# Tuning a minibinder against a Nectriaceae serine hydrolase domain-containing protein

Target sequence: MVPSQQDIFCSSRHIDCILPDESLLLPRLLCLHGGGTNALIFHAQCRAIRARLDKTFRFVFINAPYFSHPGPDVESVYAEWIPFRSWKRPGYAFDNDSSQFSFTDEEEIEKIDQCLATAMNRDDEAGGRGPWVGLLGFSQGANMAASLLRRQQTRKKDAQLRAPTAAVLEANFRFAVLMAGCGPLLWMRYDVTGDELEREKYERLYLPTLHVHGLRDEKIAKHRELVQFCRADTARVLEWDGDHRIPIKSADVAKLVDGIILTAKETGVFLK

Starting binder: SKERSFAELSIKVFEEYGDHDSPEFRKLFAEMKAAFAAGDYKQALDVHYEIEALGLSPAVEAGLEKAAEEVQAQ

Modelled complex:
């Protein structure tokens, strides 16, 4: 508070200074970029969505834990936007023991959770105060978002969840926006019994999801297959005339924004 | 360039904190430095990602994260 100059404090020249950044109080979306890109690239790719929703959500773009080669077509537009990041360690392959899940070891799960927690805490330190309500991901980031939302659906209380990762595990992600996503989902728990895992293999994701598919995307069949891991009554699908990209044209963005709002609304995010 | 900057900063991190007792690390790190000296910064970064595949200590990880932040602030 500035106590010395009351007339100056109340003058019209202080209008910009007294209008706080309202995004700090908005519900937060954790935004997960595609493999071989990064947070800055994803922020730019989402520019049209952000322009429509910046009064509704605080978008928090984070970098994945590993450095990587650029993804397909990334260098043609974003060559100067290095370093590129990935949710998968170079040379590491996830084991796939079921059609719905792939598996990895405890160390990889802990690295992903530490990365997420660090970035979420950094947003708190920057002044973000809204609840974490959703995940928004593209491609590999959509796979990660779906995997995290699926974990949110299952019981998560256990001893491996220590203070450094508490933010990500105490967050109440209610929905996910999955742009160009593929399965299988990464099983983000290692502290589960064989009986629990067997039961989970037959449950579909029931938390609300919005699936965004470019009709000319070579992986459209795999995007549609990911929808099959979700309950039909909670998954919303938007298909648009595009390739492996995020919509930027006004008509496509309007439908995407409407879908995001409807999906979030089903979770009670906007209740008074 | 930002490629040169990130490769240079990464080399400094690997020099100070890398696992110099590992023959695999020494081989890859020498290849990375040779590519950098030749001005092939893209190749130097390709070798960097091979080093990452070996597994990185927490000290190296912290140093590379700082290097990335410096490059992106340019």

The site on this fungal protein is mostly loops. The target's Phe67, Ile82, Pro83 and Pro90 offer nonpolar surface, while its His69, Glu75, Arg85, Lys111 and Arg122 offer polar partners. Binder helices 1, 3 and 4 face the site.

All structures and effects on binding here are computed predictions, not measurements. Each mutant is built on, and compared with, the best design so far, called the template.

## 1. L56M + E65I

This mutant is predicted to bind far worse, so the starting design remains the template. Binder Leu56, in a loop, only grazes target Lys111, while Glu65 on helix 4 forms a salt bridge with target Arg85. Isoleucine cannot pair with that charge, a plausible cost, but the mutant has no reliable placement to inspect.

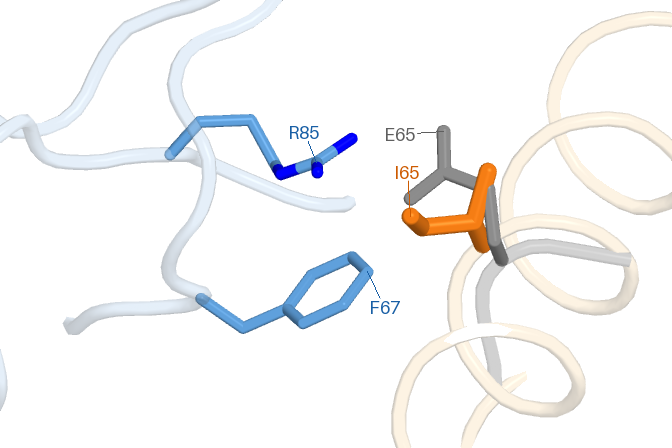
E65I near target Phe67 and Arg85, with the old side chain gray, the new one orange and target residues blue. Only one of the repeated predictions is pictured each time, with dashes for its possible hydrogen bonds; a bond that most other predictions lack is treated as absent in the text.

## 2. F6W + Q74M

The pair is predicted to bind better and becomes the template. On binder helix 1, Phe6 rests against target Phe67 and Pro83; the larger Trp6 keeps both and reaches Ile82. Binder Val71 gains contact with target Pro83, while binder Lys2 leaves Ile82. The binder's terminal residue 74 has no steady contact either way, so fuller nonpolar packing is the likelier explanation, though neither mutation is tested alone.

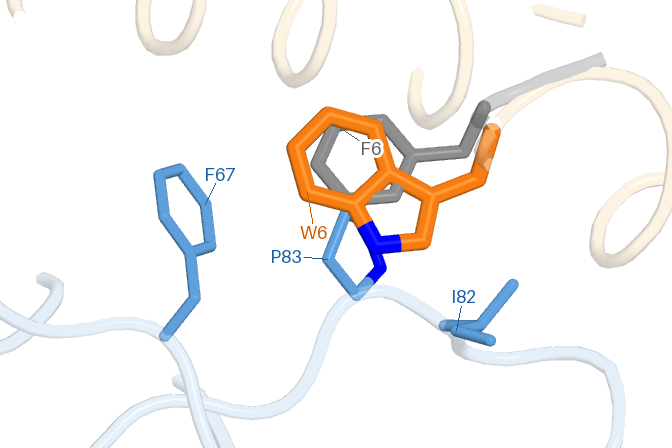
F6W with target Phe67, Ile82 and Pro83.

## 3. L64Q + E69D

Predicted binding is far worse. Both positions are on binder helix 4, where Leu64 packs against target Phe67 and Glu69 pairs with target Arg122. The binder shifts, Gln64 meets target Leu40 instead, and the shorter Asp69 finds no steady partner. A polar amide is probably a poor substitute for leucine beside an aromatic ring.

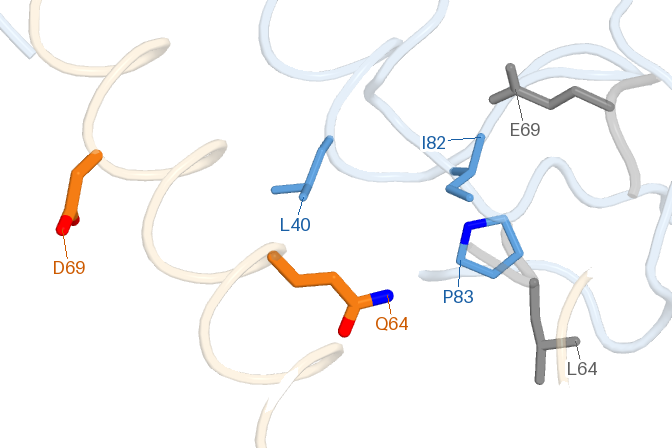
L64Q + E69D with target Leu40, Ile82 and Pro83, the old binder overlaid on the new pose.

## 4. E52K + Q72Y

This combination is predicted to bind worse. Binder Glu52, on helix 3, hydrogen-bonds to the target's Phe67 backbone and lies against Phe67 and Pro90; Lys52 keeps only the Phe67 packing.

On helix 4, binder Gln72 touches target Pro83 and hydrogen-bonds to the Trp81 and Ile82 backbone. Tyr72 trades those bonds for ones to Arg85 and the Pro83 backbone, and spreads over Leu40, Asn63, Ile82 and Pro83. The added contacts apparently do not offset the losses.

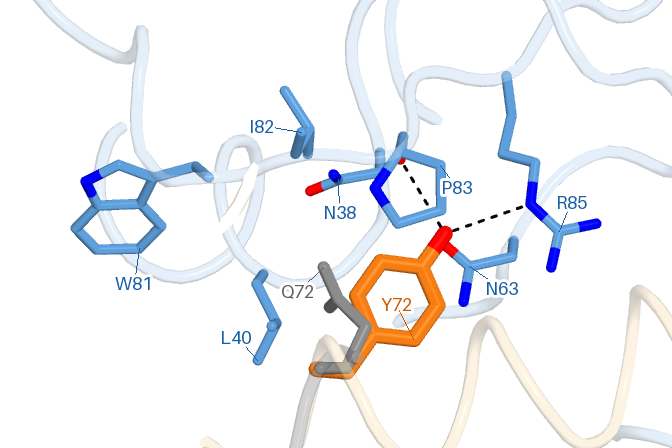
Q72Y among target Asn38, Leu40, Asn63, Trp81, Ile82, Pro83 and Arg85.

## 5. Y49W + Q72R

Here the prediction is far worse binding. Binder Tyr49, on helix 3, lies along target Phe67, Ser68 and His69; the bulkier Trp49 gives up Phe67 for Pro90. Binder Arg72 loses glutamine's backbone bonds and merely brushes target Leu40 and Asn63. Both binder residues 71 and 72 leave target Pro83, suggesting a looser hold on the nonpolar patch.

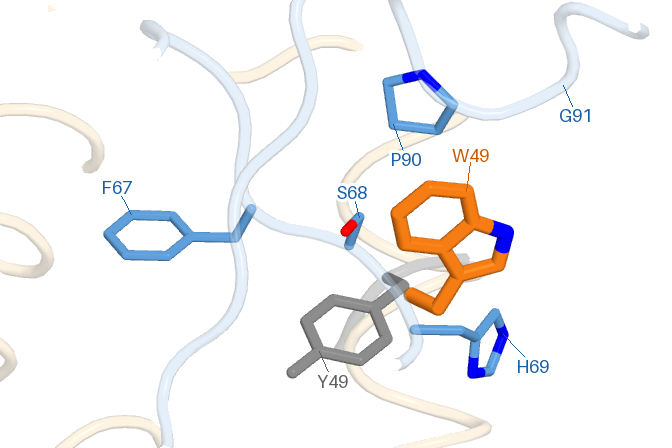
Y49W with target Phe67, Ser68, His69, Pro90 and Gly91.

## 6. E52K + Q72K

The double lysine mutant is predicted to bind far worse. It cannot be placed confidently, so its contacts are unknown. Both replaced binder residues hydrogen-bond to target backbone, and lysine cannot accept such bonds. Mutant 4 shares E52K and suffers less, suggesting that position 72 tolerates lysine less well than tyrosine.

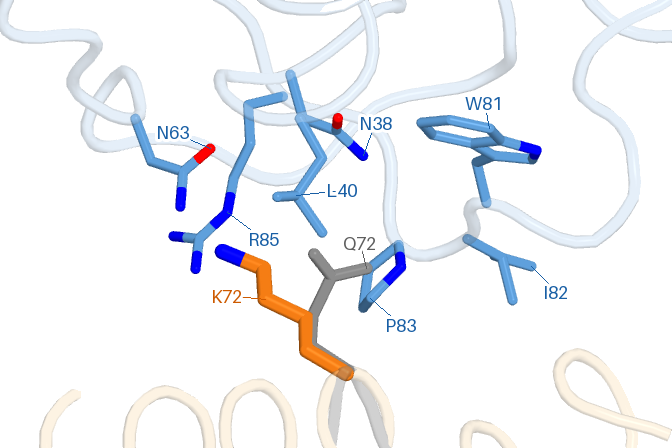
Q72K overlaid on the template's pose, with target Asn38, Leu40, Asn63, Trp81, Ile82, Pro83 and Arg85.

## 7. Y49F + L64D

These mutations are predicted to make binding far worse. The binder adopts a different pose: residue 49 leaves target Phe67, Ser68 and His69 for Pro65, Tyr66 and Lys111, and residue 64 leaves Phe67 to skim Trp81. Burying aspartate against an aromatic ring is generally costly, which may explain the move.

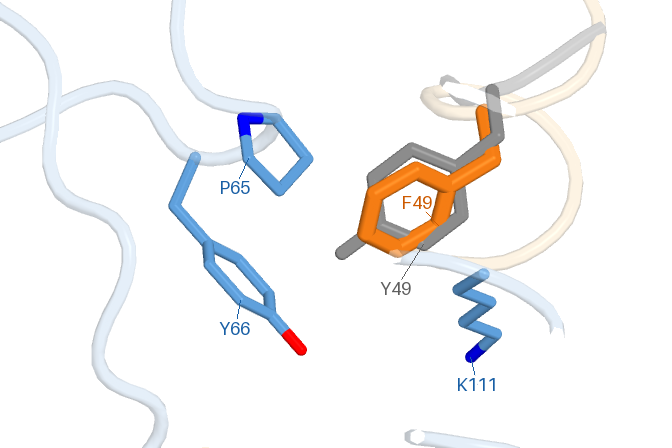
Y49F with target Pro65, Tyr66 and Lys111, the old binder overlaid on the new pose.

## 8. W6L + K42Y

This mutant is expected to bind far worse, and no trustworthy pose emerges. Leucine offers less surface than binder Trp6 for covering target Phe67, Ile82 and Pro83. On binder helix 3, tyrosine cannot reproduce Lys42's salt bridge with target Glu75. Either loss could matter.

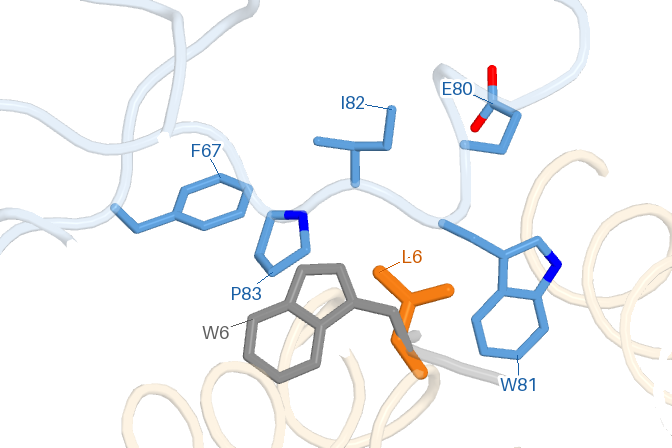
W6L with target Phe67, Glu80, Trp81, Ile82 and Pro83.

## 9. Y49F + E52I

Binding is predicted to be worse. Binder Phe49 keeps tyrosine's packing along target Phe67, Ser68 and His69, so Y49F need not displace the binder, which points toward L64D in mutant 7. Binder Ile52 still touches target Phe67 but loses the backbone bond and Pro90, and binder Val71 leaves target Pro83. Like Lys52, it hints that packing alone cannot replace glutamate.

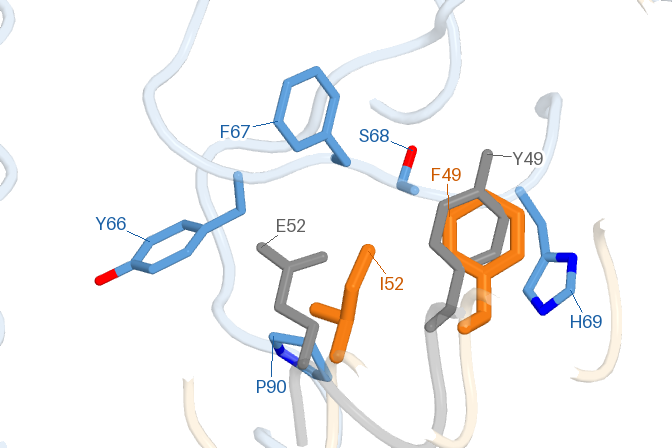
Y49F + E52I with target Tyr66, Phe67, Ser68, His69 and Pro90.

## 10. W6F + Q72M

The result is far worse predicted binding. Restoring binder Phe6 undoes mutant 2's contact changes, including the reach from position 6 to target Ile82. Binder Met72 packs against target Leu40 and Pro83 but lacks glutamine's bonds to the Trp81 and Ile82 backbone. Both mutations may weaken the grip on this loop.

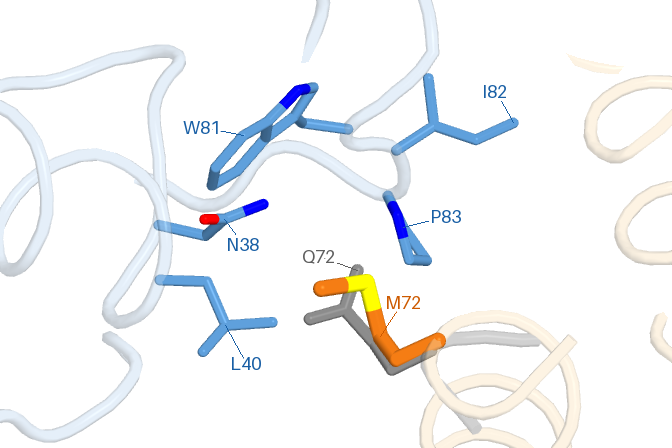
Q72M with target Asn38, Leu40, Trp81, Ile82 and Pro83.

## 11. A38Q + E61S

This pair is predicted to bind better, and both mutations enter the template. Binder position 38, on helix 2, has no steady target contact before or after. On helix 4, Glu61's salt bridge with target Lys111 becomes a hydrogen bond from Ser61. That charge pair seems dispensable, but the contacts do not explain the gain.

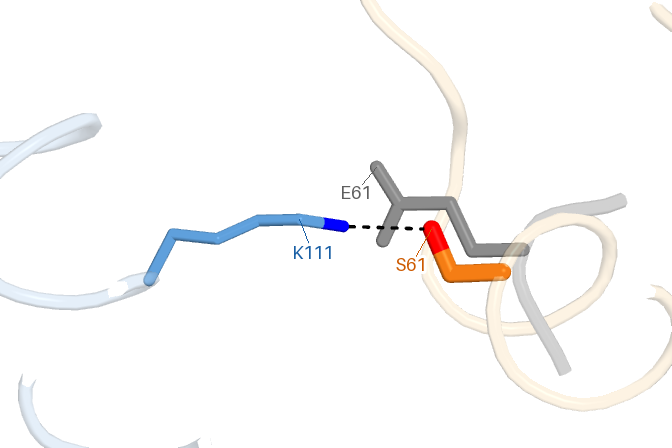
E61S with target Lys111.

## 12. L45E + D46P

Predicted binding becomes far worse. On binder helix 3, Leu45 grazes target Ile82, whereas Glu45 only brushes Ser68, His69 and Pro70. Binder Asp46 hydrogen-bonds to target His69; Pro46 keeps the packing but not the bond. Binder Trp6 also loses target Ile82. Proline lacks the backbone NH a helix relies on, so distortion may contribute.

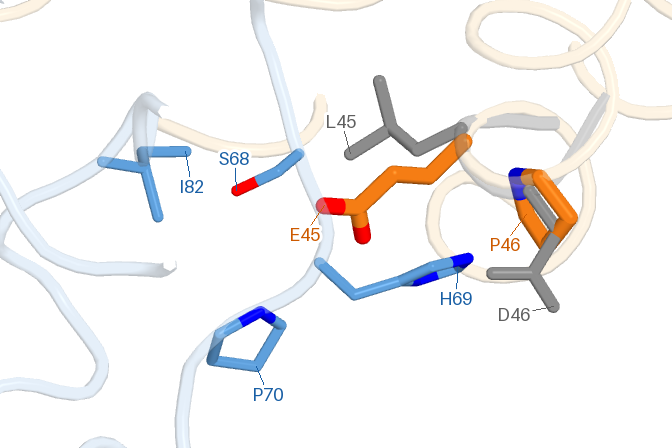
L45E + D46P with target Ser68, His69, Pro70 and Ile82.

## 13. Y49H + L64F

This mutant is predicted to bind far worse, with no dependable placement. In the template, binder Tyr49 and Leu64 both touch target Phe67, and Tyr49 hydrogen-bonds to the Ser68 backbone. Histidine may be too short and phenylalanine too bulky. If position 64 is responsible, being hydrophobic is not enough there.

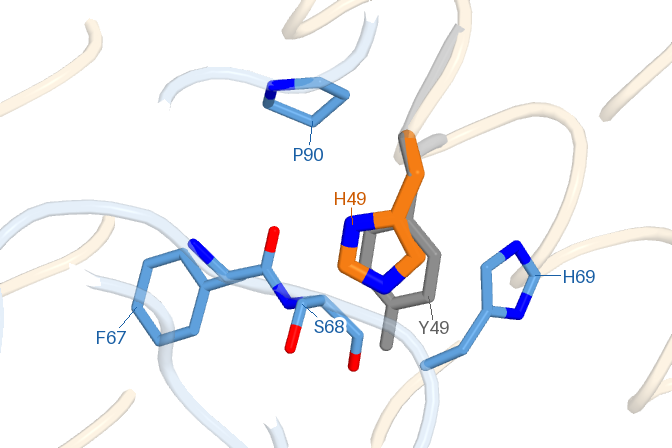
Y49H overlaid on the template's pose, with target Phe67, Ser68, His69 and Pro90.

## 14. K42M + E69D

Worse binding is predicted. Binder Met42 gives up the salt bridge with target Glu75 and just grazes His69, while binder Asp69 again loses target Arg122, presumably being too short. Binder Trp6 and Gln72 also lose packing on target Ile82 and Pro83, respectively. New backbone hydrogen bonds from binder Ala53 and Leu54 to target Arg89 apparently cannot compensate.

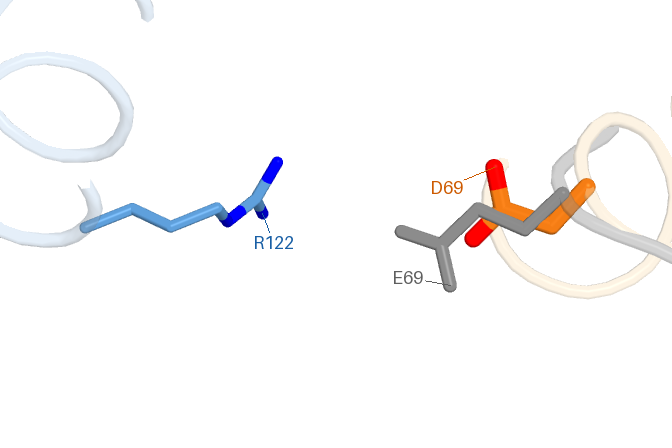
E69D with target Arg122.

## 15. H48F + L54Q

The mutant is predicted to bind better and becomes the template. On binder helix 3, His48 has no steady target contact, but Phe48 packs against target Phe67. Binder residue 54 only skims target Arg89 either way, while binder Ala53's backbone gains a hydrogen bond to it. Extra aromatic packing is an appealing explanation, though the two mutations are not separated.

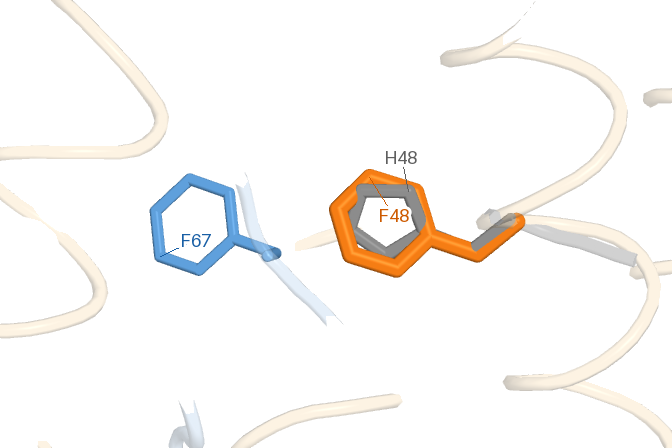
H48F with target Phe67.

## What the predictions favor

The best design carries F6W + A38Q + H48F + L54Q + E61S + Q74M. It is predicted to bind far better than the start, with a confidently modelled interface.

Final binder: SKERSWAELSIKVFEEYGDHDSPEFRKLFAEMKAAFAQGDYKQALDVFYEIEAQGLSPAVSAGLEKAAEEVQAM

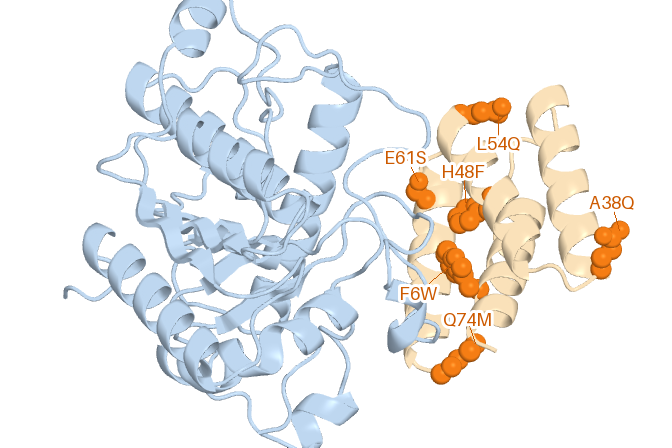
The final complex, with the target pale blue, the binder pale orange and side chains that differ from the start as orange spheres.

The predictions favor close nonpolar packing around target Phe67, Ile82 and Pro83: large aromatics at binder positions 6, 48 and 49, leucine at 64, and the compact Ala68 and Val71 nearby.

Around that core, they favor keeping binder Asp46 for target His69, Glu52 for the target Phe67 backbone, and Gln72 beside the target's Trp81 to Pro83 loop. The salt bridges from binder Lys42, Glu65 and Glu69 to target Glu75, Arg85 and Arg122, respectively, also look worth preserving, whereas binder position 61 can do without its charge.

Mutations come in pairs throughout, so individual preferences remain inferences. With that caveat, the predictions argue against shrinking binder Trp6 or Glu69, putting proline at 46, placing polar or bulkier residues at 64, and trading the hydrogen-bonding groups at 52 and 72 for positive or purely nonpolar side chains.